# Reading the interface between a minibinder and YffB

The target is protein YffB from Gammaproteobacteria, possibly represented here by a single domain.

Target sequence: MTTTLYGIKNCDTVKKARKWLEENTIDYTFHDFRVDGINADMITGWLQQQPVEKLVNKRSTTWKQLSDDDKNNLSDTSAISLCVAHETLVKRPVLDHNGDIHLGFKAADYTAIFGK

Its binding site combines loops with neighbouring helices, and a 93-residue minibinder meets it with helices 1 and 3.

Starting binder sequence: SLDSESLEQAFFANLRELEYLEYLYEDKVEKAEEKGASKEKLERLRRRAIRAIKAFIRLMEIRIRSASASDEEKRAKIEFLRRKKRALIKAMQ

The two are predicted to dock like this:
Amino acid sequence: MTTTLYGIKNCDTVKKARKWLEENTIDYTFHDFRVDGINADMITGWLQQQPVEKLVNKRSTTWKQLSDDDKNNLSDTSAISLCVAHETLVKRPVLDHNGDIHLGFKAADYTAIFGK
Amino acid sequence: SLDSESLEQAFFANLRELEYLEYLYEDKVEKAEEKGASKEKLERLRRRAIRAIKAFIRLMEIRIRSASASDEEKRAKIEFLRRKKRALIKAMQ
Repeated sequence: MTTTLYGIKNCDTVKKARKWLEENTIDYTFHDFRVDGINADMITGWLQQQPVEKLVNKRSTTWKQLSDDDKNNLSDTSAISLCVAHETLVKRPVLDHNGDIHLGFKAADYTAIFGK
Repeated sequence: SLDSESLEQAFFANLRELEYLEYLYEDKVEKAEEKGASKEKLERLRRRAIRAIKAFIRLMEIRIRSASASDEEKRAKIEFLRRKKRALIKAMQ
């Protein structure tokens, strides 16, 4: 039984998810992309369960600054390359709960996931 | 002062930090929108983020100008930063 939360530590949404987990006494590991890294295996694994349209945050200024070719030709393969180069494209946070991948944070969603 | 190789490494590291500043701004806007923040509040967040981005880029420009690199390399990096600044501000409008 394992729970890993991925994100960027200083992000308010990630902090809220961590606070919820701690208040509900969930044992978890935090993986900070800036400290612990991001690699193609991680993105590839997450894409097994989550569509690229949900994993890649198109609202980000990082996305908006990509070339028209990158934006118009987004695929699983290109998403892997883009997210490894720009972890700020990854929907925040990523929750891996016993191998099940969840994207974003809402307290109601976490309550359902963990049966609280 | 930085030599050419050290300047290059610092430049790319600082571009990553600039990307993180943008990311943190986006997170604050998304959370404020979820709480029903007014247009005035969202505009204040945007203006604060733009000021932070401009200040960070100015510090990068100062460091570039004081480096022990060629004038050509320095000009290229400063021009790149100015284009980046314009693109970021436009994307945040």

Binder helix 1 runs past target I8 to K16, R34, A85 to T88 and R92, and both helices reach the target stretch from S60 to Q65. Every structure and effect described here comes from computational prediction, not from measurement.

## The edge and middle of the interface

Q: What happens to predicted binding if we go with L88->I?

A: It improves greatly, and the edit is carried forward. On binder helix 3, leucine rests against target Q65, whereas isoleucine only grazes it. Meanwhile binder E19 gains a hydrogen bond to target T62, and binder E22 settles against target T61. The new shape may help indirectly by letting helix 1 sit better.

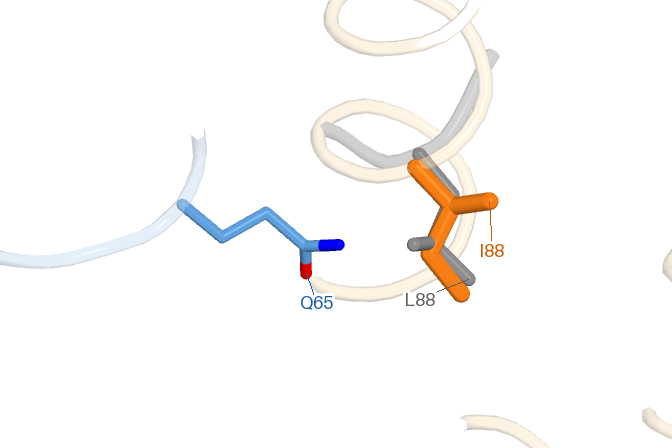
Binder edit L88->I beside target Q65, with the old side chain gray, the new one orange and the target residue blue. Here and below, any dashes link polar atoms that lie close in one sampled model; the description keeps to bonds found in a majority of the models.

Q: Is the E19->R variant predicted to be worse at binding than the best design so far?

A: Yes, far worse, so E19 stays. This helix 1 glutamate hydrogen-bonds to target T62, H86 and T88. With arginine, the binder adopts another pose, in which the residue meets target Q49 to P51, D100 and I101. A longer, positive side chain probably fits the original polar patch poorly.

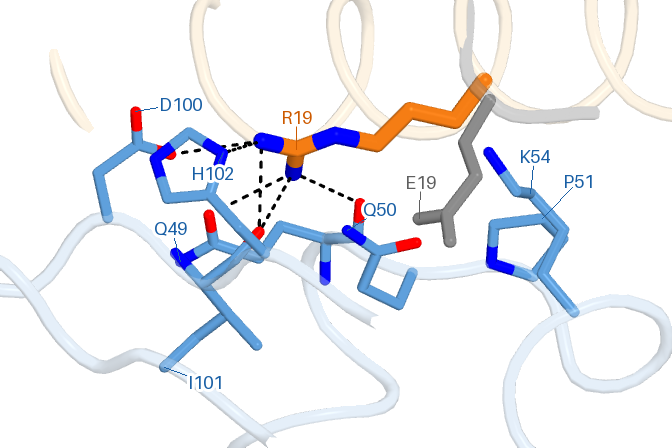
E19->R near target Q49, Q50, P51, D100 and I101, with the old binder laid onto the new pose.

Q: Does Y23->M push the binder's predicted affinity up or down?

A: Up, and methionine is carried forward. Both side chains nestle among target I8, C11, T88 and R92, and flexible methionine may fit there more comfortably than a rigid ring. Elsewhere, binder R16 gains a hydrogen bond to the backbone of target V84, while binder E19 loses its bonds to target T62 and T88.

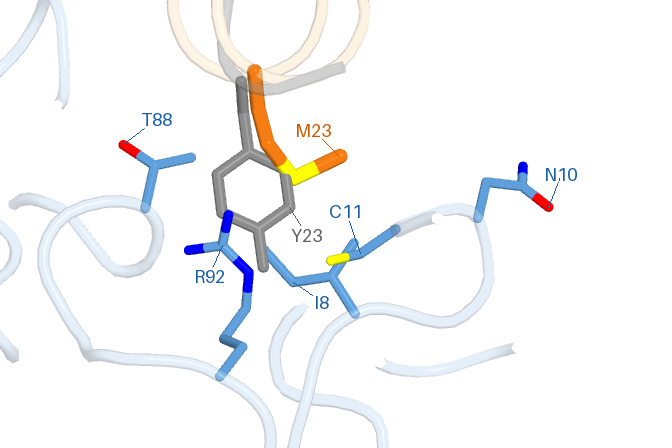
Y23->M among target I8, N10, C11, T88 and R92.

## Around target T61 and Q65

Q: How would you characterise the impact of E22->K on the modelled bound state?

A: It is strongly destabilised, so E22 stays. From helix 1, the glutamate hydrogen-bonds to target T61 and Q65, whereas the lysine variant cannot be placed reliably on the target. Lysine's charged amine cannot accept hydrogen bonds, which may be the cause.

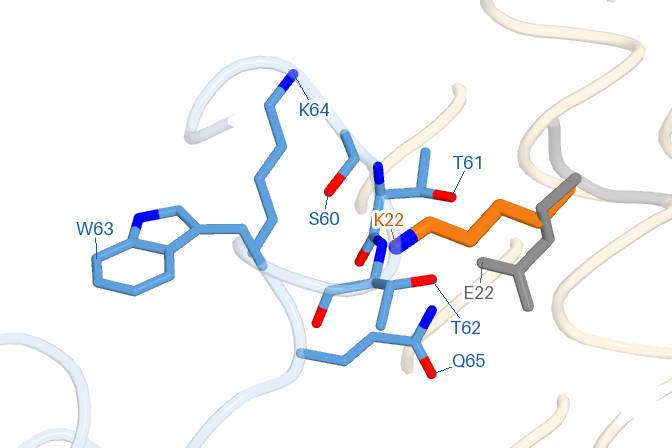
E22->K laid onto the earlier design's pose, beside target S60 to Q65.

Q: Is the I88->V variant expected to gain or lose affinity for the target?

A: Neither; predicted affinity is about the same, and I88 stays. Valine restores closer contact with target Q65, so that contact alone cannot explain why leucine fares worse. Isoleucine and valine both branch next to the backbone, a shape this position may prefer.

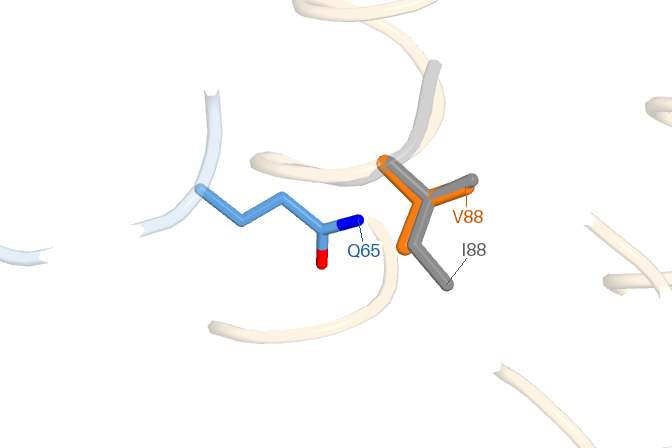
I88->V beside target Q65.

Q: What happens to predicted binding with E22->T?

A: It gets weaker, and the edit is dropped. Threonine touches target T61 but makes neither of glutamate's hydrogen bonds to target T61 and Q65. Together with the lysine variant, this suggests that the position needs a hydrogen-bond acceptor with enough reach.

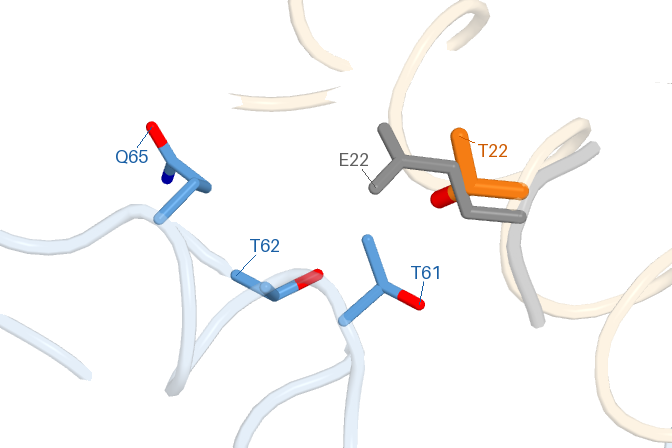
E22->T beside target T61, T62 and Q65.

## Along binder helix 1

Q: Is the E17->D variant expected to bind worse than the best design so far?

A: No, they are comparable, and E17 stays. Both acids form a salt bridge with target R34, whose long, flexible side chain can presumably accommodate either length.

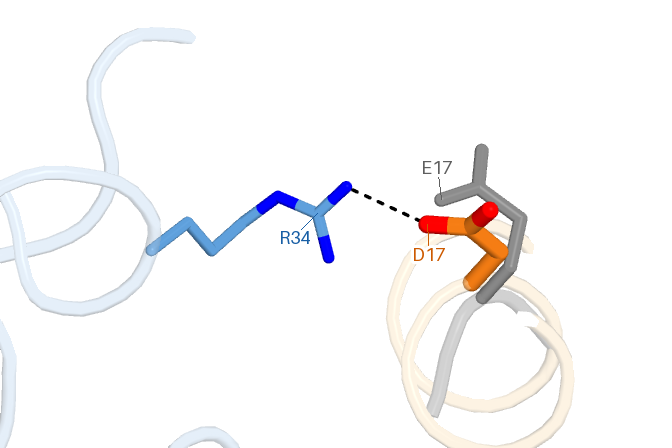
E17->D beside target R34.

Q: In your view, does M23->V move predicted affinity up or down?

A: Far down, so M23 stays. Valine still touches target C11, T88 and R92 but misses I8, which methionine and tyrosine both reach. Binder R16 also loses its hydrogen bonds to the target backbone, and target R34 trades its salt bridge with binder E17 for one with E19. Valine seems too short to fill this spot without disturbing its neighbours.

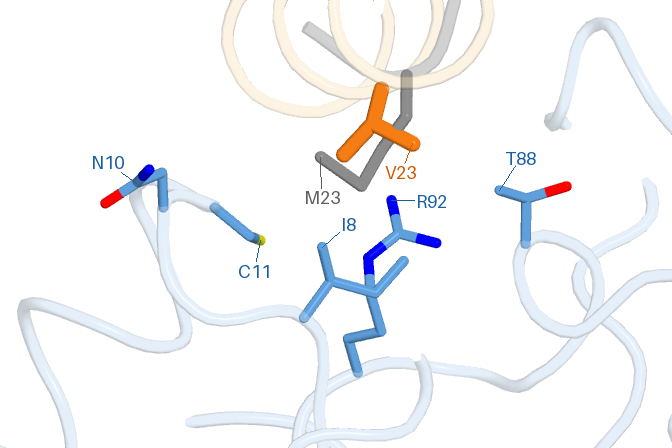
M23->V among target I8, N10, C11, T88 and R92.

Q: How does D27->W affect the modelled bound state?

A: It is greatly destabilised, so D27 stays. Aspartate lies against target C11 and D12 and hydrogen-bonds to the D12 backbone, despite their like charges. With tryptophan, the pose changes and the residue finds no lasting target contact. The bulky ring probably cannot replace a small acceptor so close to the target backbone.

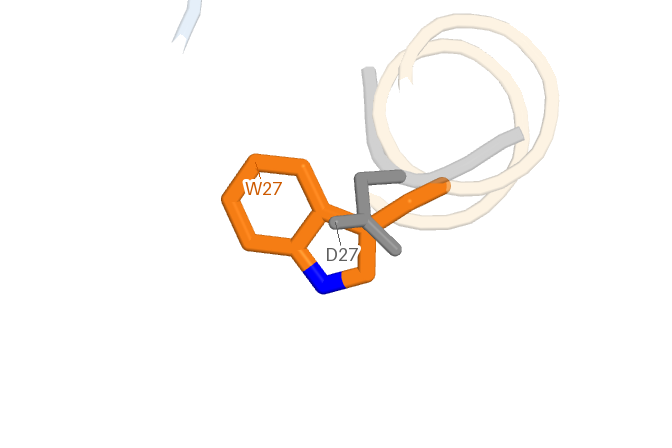
D27->W with the old binder laid onto the new pose and no target residue close enough to draw.

## The polar partners, target Q65 and R34

Q: Does the K84->R variant gain or lose predicted affinity?

A: It loses predicted affinity, and K84 stays. Lysine and arginine both hydrogen-bond from binder helix 3 to target Q65, so the contacts do not explain the difference.

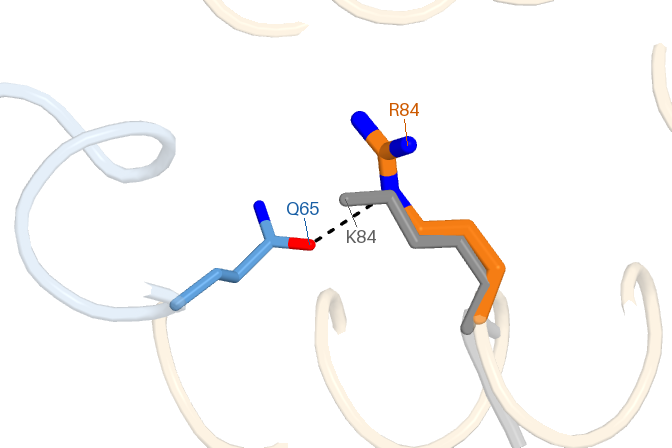
K84->R beside target Q65.

Q: What happens to computed binding if we choose E17->Q?

A: It weakens, and the edit is dropped. The salt bridge with target R34 becomes a hydrogen bond, and binder R16 loses its bond to the backbone of target V84. Glutamine keeps glutamate's size but not its charge, so comparison with aspartate suggests that charge matters more than length here.

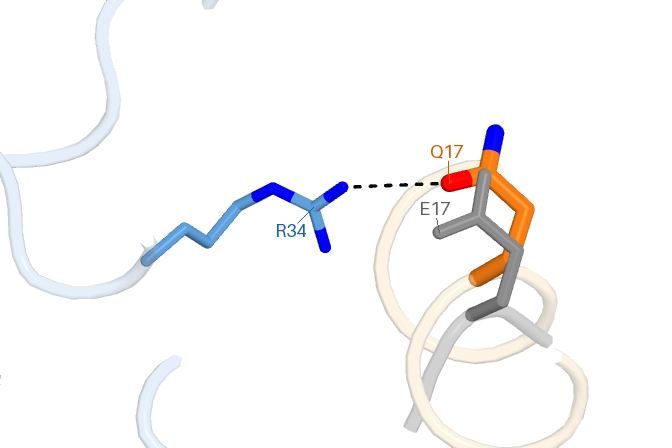
E17->Q beside target R34.

Q: Is predicted binding worse for A87->S than for the best design so far?

A: No, the two are comparable, and A87 stays. On binder helix 3, alanine just brushes target Q65, while serine sits against it and adds a hydrogen bond. That bond may only repay the cost of displacing water from the two polar groups.

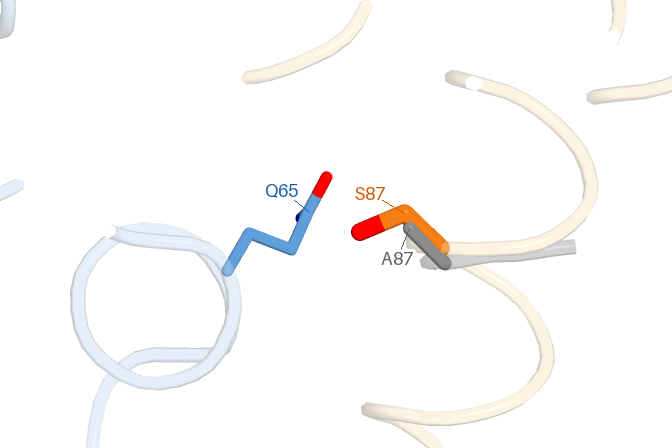
A87->S beside target Q65.

## The charged side chains of binder helix 1

Q: Which way does E19->Y push predicted affinity?

A: Sharply down, so E19 stays. In the best design so far, the glutamate touches target T62 and H86 and hydrogen-bonds to H86. The tyrosine variant yields no dependable bound arrangement. Tyrosine and arginine both add bulk and remove the negative charge, and either change could be responsible.

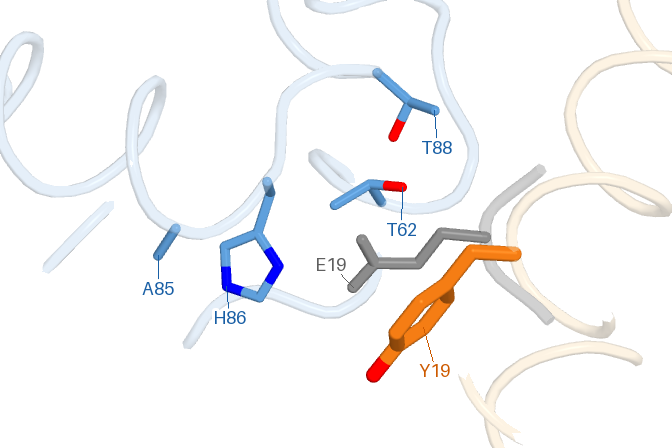
E19->Y near target T62, A85, H86 and T88.

Q: How would you describe the effect of E30->K on the modelled bound state?

A: It is strongly destabilised, and E30 stays. The pose changes, yet neither side chain holds a consistent target contact, so direct contacts do not explain the result. Binder E30 does pair with target R92 in the starting design, hinting that a positive charge here may be repelled.

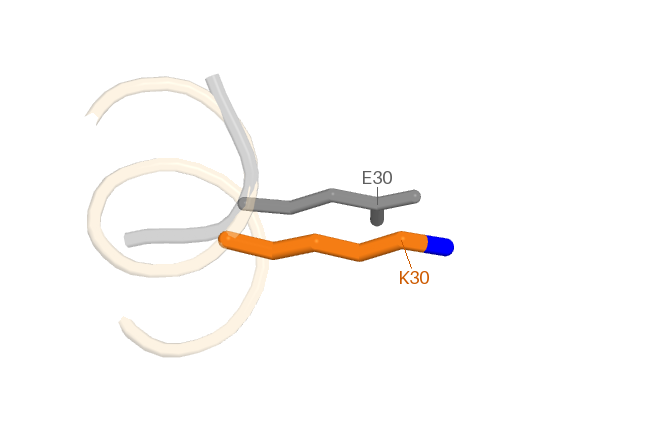
E30->K with the old binder laid onto the new pose and no target residue near enough to show.

Q: Is predicted affinity gained or lost with E17->R?

A: A great deal is lost, and E17 stays. The salt bridge with target R34 disappears, and the new arginine finds no regular partner. Binder R16 and E19 also lose hydrogen bonds to the target. Repulsion from target R34 would fit the trend at this position, where acids fare best, a neutral amide worse and a positive residue worst.

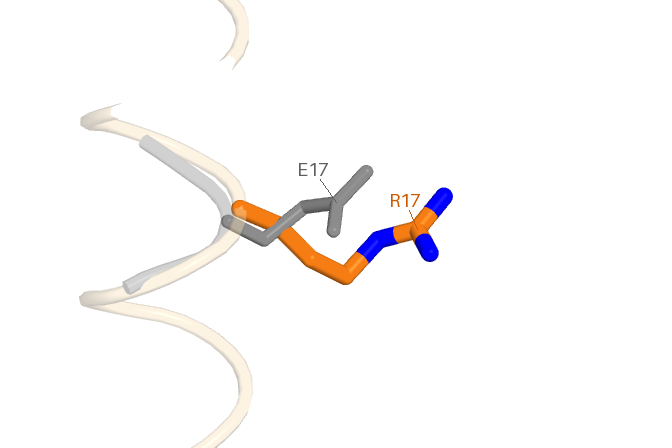
E17->R with the old binder laid onto the new pose and no target residue close enough to draw.

Q: What happens to predicted binding if we go with K31->N?

A: It is roughly unchanged, and K31 stays. Lysine's salt bridge with target D12 gives way to hydrogen bonds from asparagine to target T13 and K16. One set of polar contacts appears to compensate for the other.

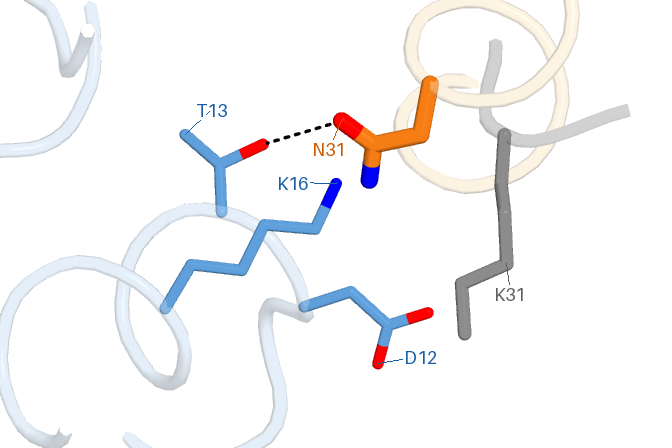
K31->N beside target D12, T13 and K16.

Q: Is the E26->D variant predicted to bind worse than the best design so far?

A: No, it is better, and the edit is kept. Both acids lie against target S60 and T61 and hydrogen-bond to the backbone and side chain of T61, so their own contacts do not explain the gain. Among other shifts, binder E22 moves a hydrogen bond from target T61 to T62. The shorter aspartate may give up less freedom in making the same bonds.

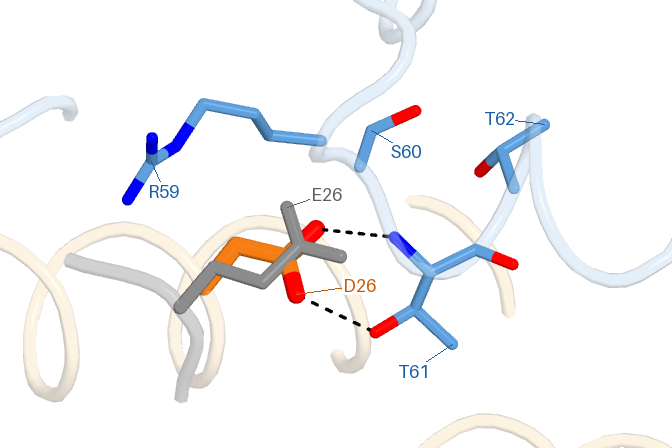
E26->D beside target R59, S60, T61 and T62.

## The whole interface

The best design overall carries L88->I, Y23->M and E26->D. It is predicted to bind far better than the start, and its interface is modelled with confidence.

Final binder sequence: SLDSESLEQAFFANLRELEYLEMLYDDKVEKAEEKGASKEKLERLRRRAIRAIKAFIRLMEIRIRSASASDEEKRAKIEFLRRKKRAIIKAMQ

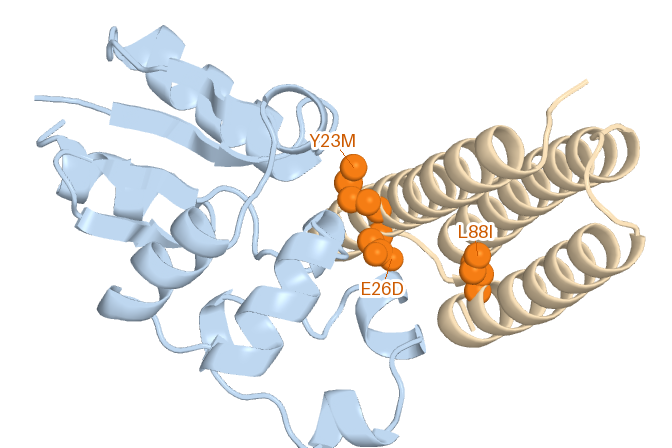
The whole final complex, with the target pale blue, the binder pale orange and side chains that differ from the start as orange spheres.

The predictions favor a binder whose helix 1 carries most of the interface, with acids surrounding a hydrophobic centre. That centre is binder position 23, best filled by a flexible side chain long enough to reach target I8, which binder Y20 also touches.

Around it, they favor either acid at binder position 17 for target R34, glutamate at 19 for target H86, and glutamate at 22 for target T61, T62 and Q65. Aspartates suit binder positions 26 and 27, where they bond to the target backbone. On helix 3, lysine is preferred to arginine at 84, and isoleucine or valine to leucine at 88. Binder positions 31 and 87 tolerate the polar replacements tried.

The predictions argue against positive charge at binder positions 17, 19, 22 and 30, neutral replacements for the acids at 17 and 22, large aromatic rings at 19 and 27, and a short side chain at 23.